The binder covers a mostly hydrophobic patch of strands and loops, bordered by charged residues, on the pilus assembly protein CpaE from Chloroflexota. All structures and binding outcomes here are computed rather than measured.

Target sequence: MIPLSLAQQLKSAGLIWRTNNYDFFAIPERGLDDRVFVLADMMAYTELVQGWPVVAFHGTAEWALDYILTSEVVWVPTEEQLRLALLEQLRAAGDEAEFSLEAGAEGYRLIIPGHGEPLFIAAPTAGEAYGQALLHLLRQP

Starting minibinder: SKKVKFFELIEEHDSILKDKDGNEVPVELYLFKDTDEDGKERLMIMIFDVEKGQEPAYPKIYDSPEEARKIFEELKKGNFILQ

The predicted pose of the binder on its target:
Amino acid sequence: MIPLSLAQQLKSAGLIWRTNNYDFFAIPERGLDDRVFVLADMMAYTELVQGWPVVAFHGTAEWALDYILTSEVVWVPTEEQLRLALLEQLRAAGDEAEFSLEAGAEGYRLIIPGHGEPLFIAAPTAGEAYGQALLHLLRQP
Amino acid sequence: SKKVKFFELIEEHDSILKDKDGNEVPVELYLFKDTDEDGKERLMIMIFDVEKGQEPAYPKIYDSPEEARKIFEELKKGNFILQ
Repeated sequence: MIPLSLAQQLKSAGLIWRTNNYDFFAIPERGLDDRVFVLADMMAYTELVQGWPVVAFHGTAEWALDYILTSEVVWVPTEEQLRLALLEQLRAAGDEAEFSLEAGAEGYRLIIPGHGEPLFIAAPTAGEAYGQALLHLLRQP
Repeated sequence: SKKVKFFELIEEHDSILKDKDGNEVPVELYLFKDTDEDGKERLMIMIFDVEKGQEPAYPKIYDSPEEARKIFEELKKGNFILQ
């Protein structure tokens, strides 16, 4: 799982959480709390409550509706979710959506050849490599 | 309104399990607990196939934390057949 700090940077850079079952998320109270939660045994929707954008949660047993402001919740994407988001971002930039990922004794190296100059990312995990690359692309004008 | 309970991640571990055909399946294991103040702890185990990753292969909630932890230790050792 990627570090919460990377997930927060991705959100700040414009990564949008479209809620799905079994997604991981965080509700950081102090910004460095590594507590992670999962959407399980409930449904979640993005909606407005008194004009405020929220993620609203609906349980299956005896739940009343509850919600958290979208400004307060952070999606923690899986490796596959990050890979798909990276491919989507590359296509949106008009590039051929291609990259290579190399695994070695020291971790992973991601190479994106079609983004003007090649982009090189080294990370300890594949998810972090994808996340760092996605962050770079989201920060481009 | 009443707050919704969330399962909180308490442990993750990489493992290799076998499917019903005997093939080795690299997985990510996740152990969660309820975070609310209802007085009872439940644990949930999720198993993600690292190559398929879209939905967990084994999402199961246990009312016995001791049973869940015991099963999770066996999963870490690869002592489980994926269905």

Substitutions are always in the binder, and each trial builds on, and is compared with, the best design so far.

## Trial 1: positions 7, 9, 50

Q: Phe7 and Leu9 form backbone hydrogen bonds with target Val38 and Val36, respectively; Val50 has no steady partner. What would you expect from phenylalanine 7 to tryptophan, leucine 9 to lysine and valine 50 to proline?

A: Expect stronger binding, probably. Both backbone bonds persist. Trp7 also packs against target Val38 and Ala40 and hydrogen-bonds to Asp41, while Pro50 meets target Glu79. Either addition could help. All three substitutions carry forward.

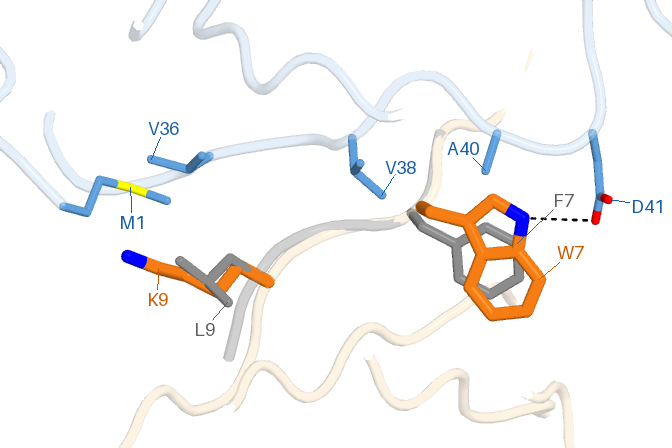
Phenylalanine 7 to tryptophan and leucine 9 to lysine, with old side chains gray, new ones orange, and target Met1, Val36, Val38, Ala40 and Asp41 blue. Dashes in these pictures mark polar contacts in a single prediction; the description keeps to bonds found in a majority of the models.

## Trial 2: positions 8, 28, 52

Q: Glu8 forms a salt bridge with target Arg35, Glu28 lies near target Glu79, and Lys52 grazes target Glu80. Will changing glutamate 8, glutamate 28 and lysine 52 to arginine worsen binding?

A: Yes, much worse binding is predicted. Arg8 puts a positive charge beside target Arg35, likely turning attraction into repulsion. The other arginines find little to hold.

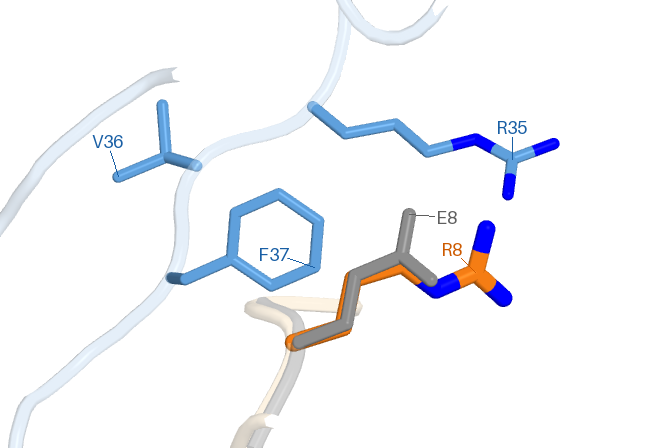
Glutamate 8 to arginine, beside target Arg35 and Phe37.

## Trial 3: positions 4, 8, 59

Q: Val4 brushes target Leu65, Glu8 pairs with target Arg35, and Pro59 rests on target Tyr22. How might valine 4 to threonine, glutamate 8 to leucine and proline 59 to glycine affect complex formation?

A: It is predicted to be strongly disfavored. Leu8 packs against target Arg35 and Phe37 but cannot form a salt bridge, and Gly59 loses target Tyr22. Both losses may matter.

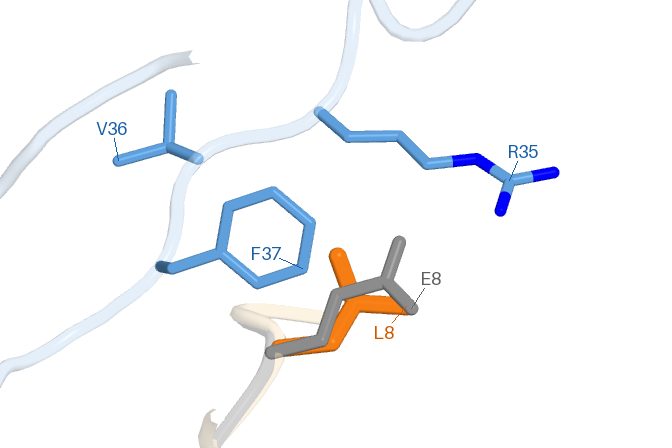
Glutamate 8 to leucine, beside target Arg35 and Phe37.

## Trial 4: positions 7, 28, 54

Q: Trp7 contacts target Val38, Ala40 and Asp41, Glu28 sits near target Glu79, and Gln54 lies against target Tyr22. What follows from tryptophan 7 to methionine, glutamate 28 to phenylalanine and glutamine 54 to isoleucine?

A: Predicted binding becomes stronger. Met7 keeps only the backbone bond, so the tryptophan's extra contacts seem dispensable. Phe28 removes a likely repulsion between glutamates, and Ile54 offers target Tyr22 a nonpolar partner. All three are kept.

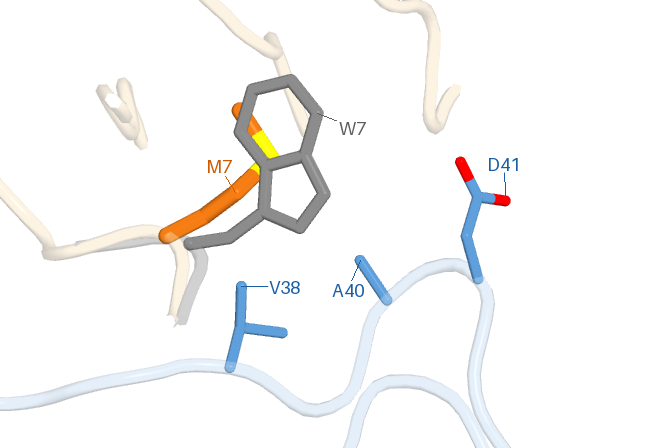
Tryptophan 7 to methionine, beside target Val38, Ala40 and Asp41.

## Trial 5: positions 51, 54, 61

Q: Glu51's backbone bonds to target Arg83, Ile54 leans on target Tyr22, and Ile61 skims target Asp41. What would you expect from glutamate 51 to phenylalanine, isoleucine 54 to glutamine and isoleucine 61 to tyrosine?

A: Expect much weaker binding, likely. Tyr61 hydrogen-bonds to target Asp41, but Phe51 loses the backbone bond and Gln54 leaves target Tyr22, suggesting that their loop is less well seated.

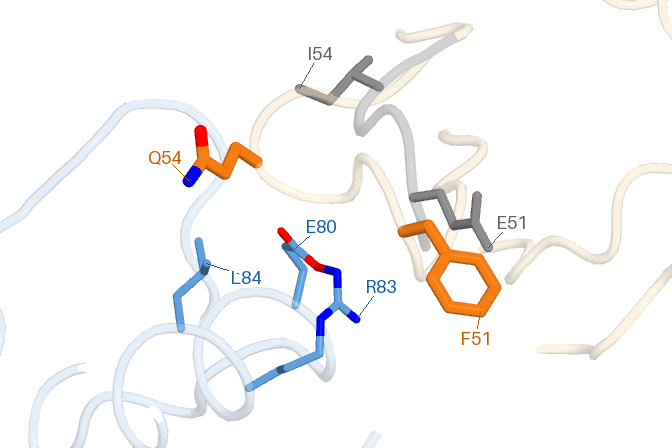
Isoleucine 54 to glutamine and glutamate 51 to phenylalanine, near target Glu80, Arg83 and Leu84, with the old binder laid onto the new pose.

## Trial 6: positions 5, 46, 53

Q: Met46 packs against target Tyr22, while Lys5 and Gly53 just reach target Met42 and Glu80, respectively. Will lysine 5 to isoleucine, methionine 46 to lysine and glycine 53 to serine worsen binding?

A: Yes, predicted binding is far worse, and no reliable complex emerges. Burying Lys46's charge against a hydrophobic surface is a plausible cause.

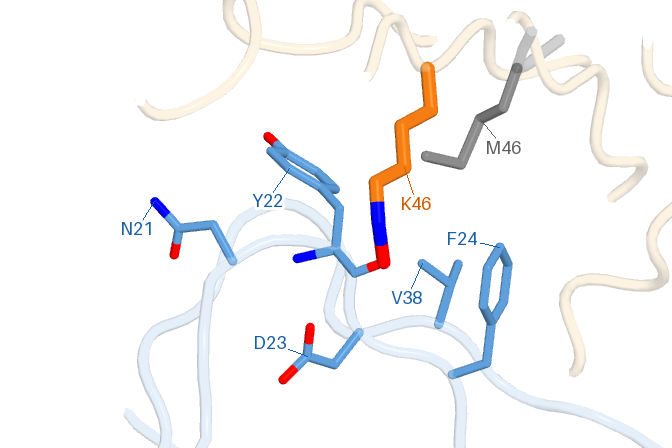
Methionine 46 to lysine, beside target Tyr22, Phe24 and Val38.

## Trial 7: positions 3, 7, 50

Q: Lys3 grazes target Asp66, Met7's backbone bonds to target Val38, and Pro50 meets target Glu79. How might lysine 3 to leucine, methionine 7 to leucine and proline 50 to isoleucine affect complex formation?

A: It is predicted to be disfavored. Leu7 keeps the bond and adds packing, but Ile50 hardly reaches target Glu79, and binder Phe6 loses target Ile27. Proline's rigidity may have helped shape its loop.

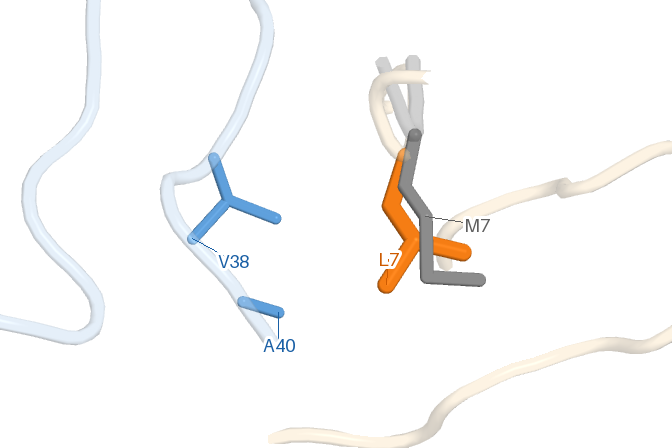
Methionine 7 to leucine, beside target Val38 and Ala40.

## Trial 8: positions 6, 8, 12

Q: Phe6 nestles among target Phe25, Ile27, Phe37, Met42, Phe57 and Ile68. Glu8 pairs with target Arg35, and Glu12 bonds to target Met1's backbone. What follows from phenylalanine 6 to tyrosine, glutamate 8 to asparagine and glutamate 12 to aspartate?

A: Predicted binding becomes far weaker, and the binder's placement is uncertain. Tyrosine's hydroxyl probably suits this oily pocket poorly, asparagine lacks the charge for a salt bridge, and aspartate may fall short.

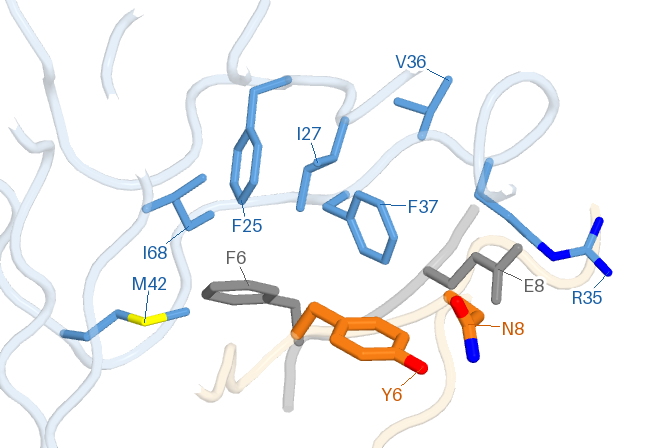
Phenylalanine 6 to tyrosine and glutamate 8 to asparagine, among target Phe25, Ile27, Arg35, Phe37, Met42 and Ile68.

## Trial 9: positions 6, 7, 9

Q: Phe6 fills that pocket, while Met7 and Lys9 pair backbones with target Val38 and Val36. What would you expect from phenylalanine 6 to serine, methionine 7 to leucine and lysine 9 to phenylalanine?

A: Expect much weaker binding, with no dependable model of the complex. Leu7 still allowed docking in trial 7, so suspicion falls on the others, especially a small, polar serine leaving the pocket empty.

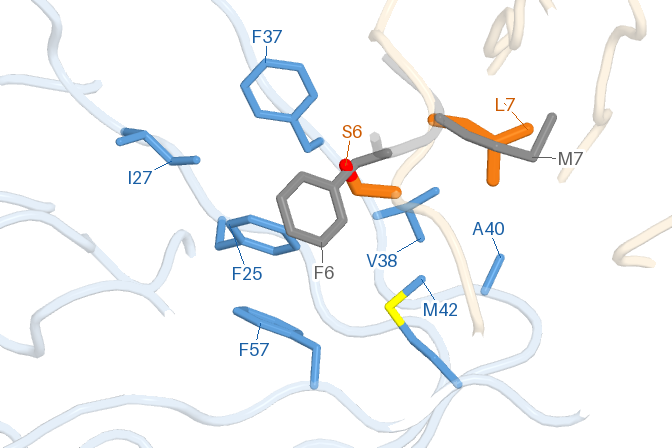
Phenylalanine 6 to serine and methionine 7 to leucine, laid onto the earlier pose near target Phe25, Phe37, Val38 and Met42.

## Trial 10: positions 9, 51, 52

Q: Lys9 contacts target Met1 and Val36, Glu51 bonds to target Arg83, and Lys52 brushes target Glu80. Will lysine 9 to leucine, glutamate 51 to aspartate and lysine 52 to proline worsen binding?

A: Yes, it is predicted to be far worse. Leu9 preserves its contacts, but Asp51 and Pro52 have no lasting partners, and binder Ile54 leaves target Tyr22. Proline may distort this stretch of loop.

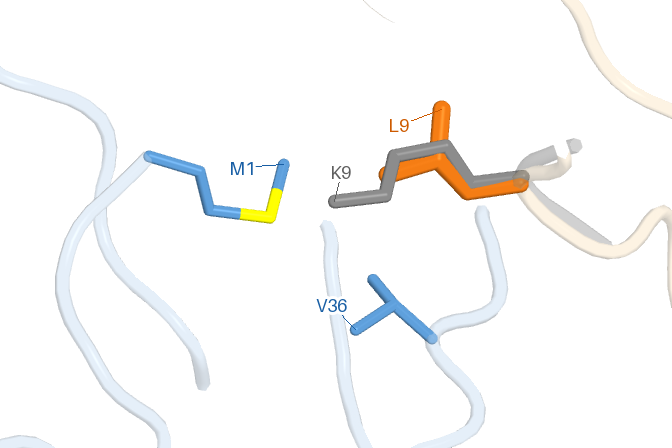
Lysine 9 to leucine, beside target Met1 and Val36.

## Trial 11: positions 8, 30, 50

Q: Glu8 pairs with target Arg35, Tyr30 lies against target Met1 and Phe24, and Pro50 meets target Glu79. How might glutamate 8 to serine, tyrosine 30 to phenylalanine and proline 50 to glutamate affect complex formation?

A: It is predicted to be strongly disfavored, with no trustworthy docking. Serine cannot keep the salt bridge, and Glu50 may be repelled by target Glu79.

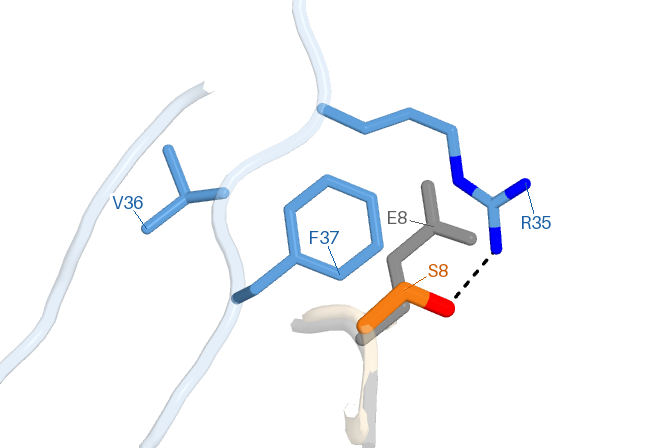
Glutamate 8 to serine, beside target Arg35 and Phe37.

## Trial 12: positions 1, 30, 61

Q: Ser1 has no steady partner, Tyr30 contacts target Met1 and Phe24, and Ile61 skims target Asp41. What follows from serine 1 to arginine, tyrosine 30 to leucine and isoleucine 61 to arginine?

A: Modelled binding becomes far weaker. Arg1 bonds to target Leu65's backbone and Arg61 forms a salt bridge with target Asp41. However, Leu30 loses target Met1, and binder Glu51 and Ile54 lose their partners. Exposed polar gains apparently cannot compensate.

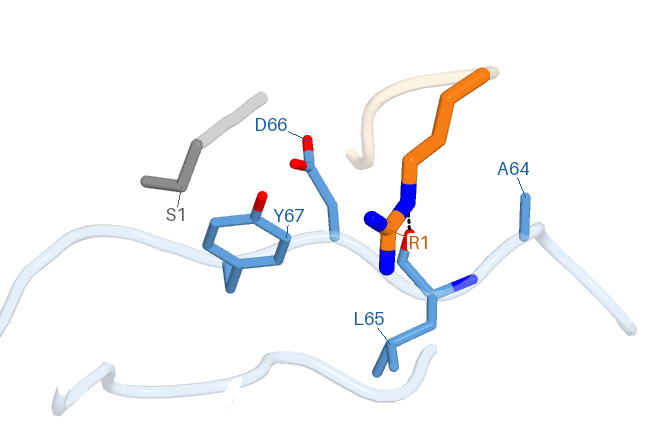
Serine 1 to arginine, near target Leu65 and Asp66, with the old binder laid onto the new pose.

## Trial 13: positions 28, 52, 53

Q: Phe28 lightly touches target Glu79, while Lys52 and Gly53 graze target Glu80. What would you expect from phenylalanine 28 to asparagine, lysine 52 to asparagine and glycine 53 to proline?

A: Expect much weaker binding, probably. Pro53 packs against target Glu80 and Leu84, but neither asparagine holds a contact, and binder Glu51 and Ile54 again lose their partners. The loop may need glycine's flexibility.

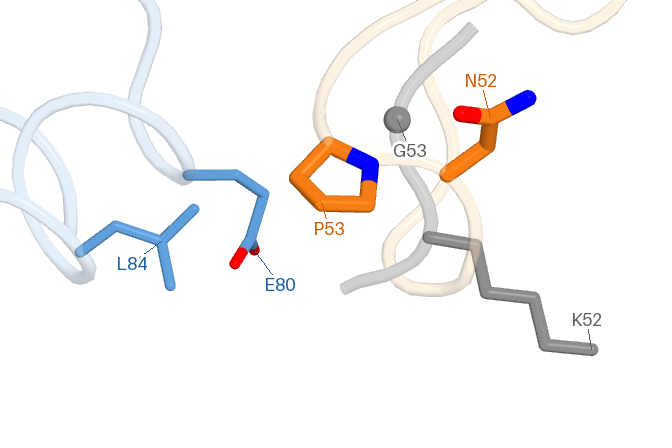
Glycine 53 to proline and lysine 52 to asparagine, near target Glu80 and Leu84.

## Trial 14: positions 4, 48, 51

Q: Val4 contacts target Phe57 and Asp66, Phe48 contacts target Phe24 and Thr78, and Glu51 bonds to target Arg83. Will valine 4 to serine, phenylalanine 48 to tryptophan and glutamate 51 to aspartate worsen binding?

A: Yes, worse binding is predicted. Ser4 only brushes target Trp63 and Ala64, Trp48 loses target Phe24, and Asp51 loses the backbone bond. Reduced hydrophobic packing probably contributes.

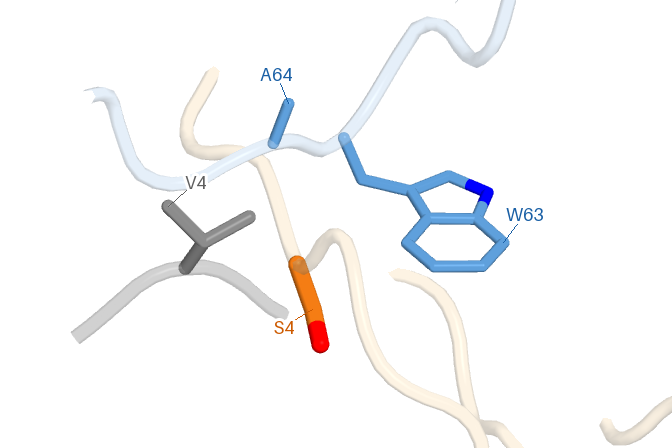
Valine 4 to serine, near target Trp63 and Ala64, with the old binder laid onto the new pose.

## Trial 15: positions 4, 5, 8

Q: Val4 rests on target Phe57 and Asp66, Lys5 grazes target Met42, and Glu8 pairs with target Arg35. How might valine 4 to methionine, lysine 5 to phenylalanine and glutamate 8 to leucine affect complex formation?

A: It is predicted to be strongly disfavored. Met4 and Phe5 both settle on target Trp63, but the Phe57 contact and the salt bridge disappear. Added hydrophobic contact seems a poor replacement for them.

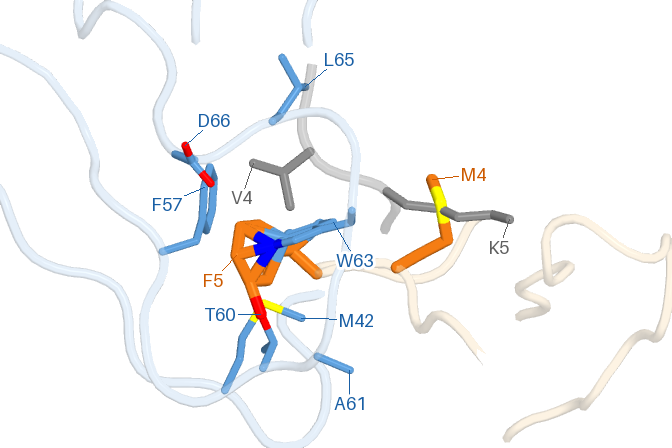
Valine 4 to methionine and lysine 5 to phenylalanine, near target Met42, Phe57 and Trp63, with the old binder laid onto the new pose.

## Trial 16: positions 7, 53, 59

Q: Met7 bonds to target Val38, Gly53 skims target Glu80, and Pro59 rests on target Tyr22. What follows from methionine 7 to valine, glycine 53 to arginine and proline 59 to valine?

A: Predicted binding becomes far weaker, and the binder finds no convincing position. Losing glycine and proline could alter its backbone, but there are no reliable contacts to explain the result.

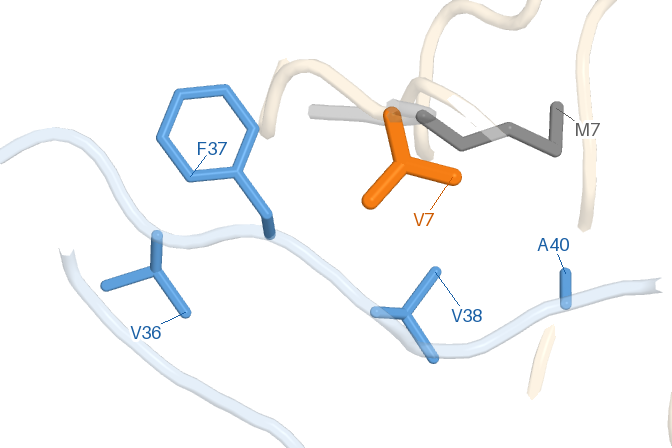
Methionine 7 to valine, laid onto the earlier pose near target Phe37, Val38 and Ala40.

## Trial 17: positions 4, 51, 55

Q: Val4 contacts target Phe57 and Asp66, Glu51 bonds to target Arg83, and Glu55 has no steady partner. What would you expect from valine 4 to leucine, glutamate 51 to phenylalanine and glutamate 55 to leucine?

A: Expect stronger binding, probably. Leu4 keeps both contacts and adds target His58, Gly59 and Ala64, suggesting a better fit. Phe51 retains the backbone bond here, so it is unlikely to explain trial 5 alone. Leu55 makes no lasting contact. All three are kept.

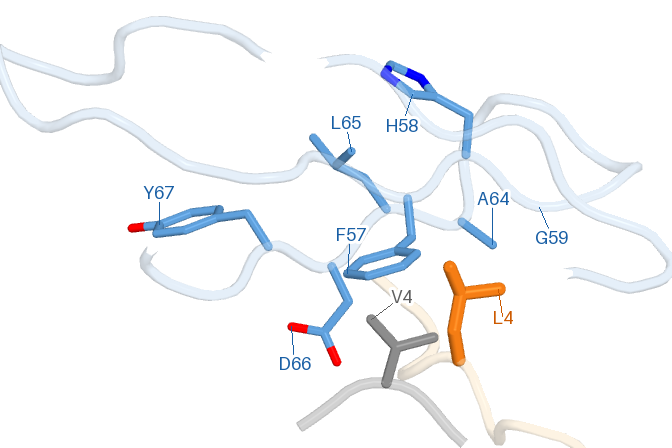
Valine 4 to leucine, beside target Phe57, His58, Gly59, Ala64 and Asp66.

## What this target wants

The best design combines trials 1, 4 and 17. Its interface is confidently modelled, and its predicted binding is far better than the starting design's.

Final sequence: SKKLKFMEKIEEHDSILKDKDGNEVPVFLYLFKDTDEDGKERLMIMIFDPFKGILPAYPKIYDSPEEARKIFEELKKGNFILQ

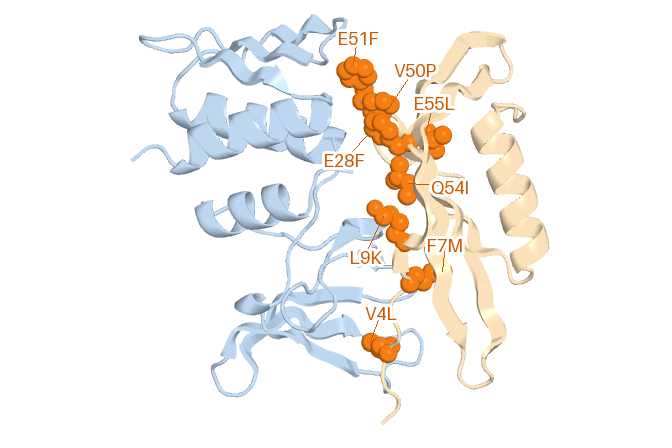
The final complex, with the target pale blue, the binder pale orange and side chains that differ from the start as orange spheres.

Because substitutions came in threes, individual preferences are inferences. The predictions favor phenylalanine at binder position 6 in the hydrophobic pocket, with leucine at 4 against target Phe57. They favor backbone pairing at 7 and 9, where several side chains fit, and glutamate at 8 opposite target Arg35: every variant replacing that glutamate fares far worse.

They also favor nonpolar or aromatic cover over target Tyr22, Phe24 and Val38, supplied by binder Tyr30, Phe32, Met44, Met46, Phe48, Ile54 and Pro59. The binder's loop appears best with Pro50, Gly53 and a backbone bond from position 51 to target Arg83.

The predictions argue against polar side chains at 4 and 6, a charge at 46, like charges facing target Arg35 or Glu79, and proline at 52 or 53. New contacts at the rim seem not to repay the loss of established ones.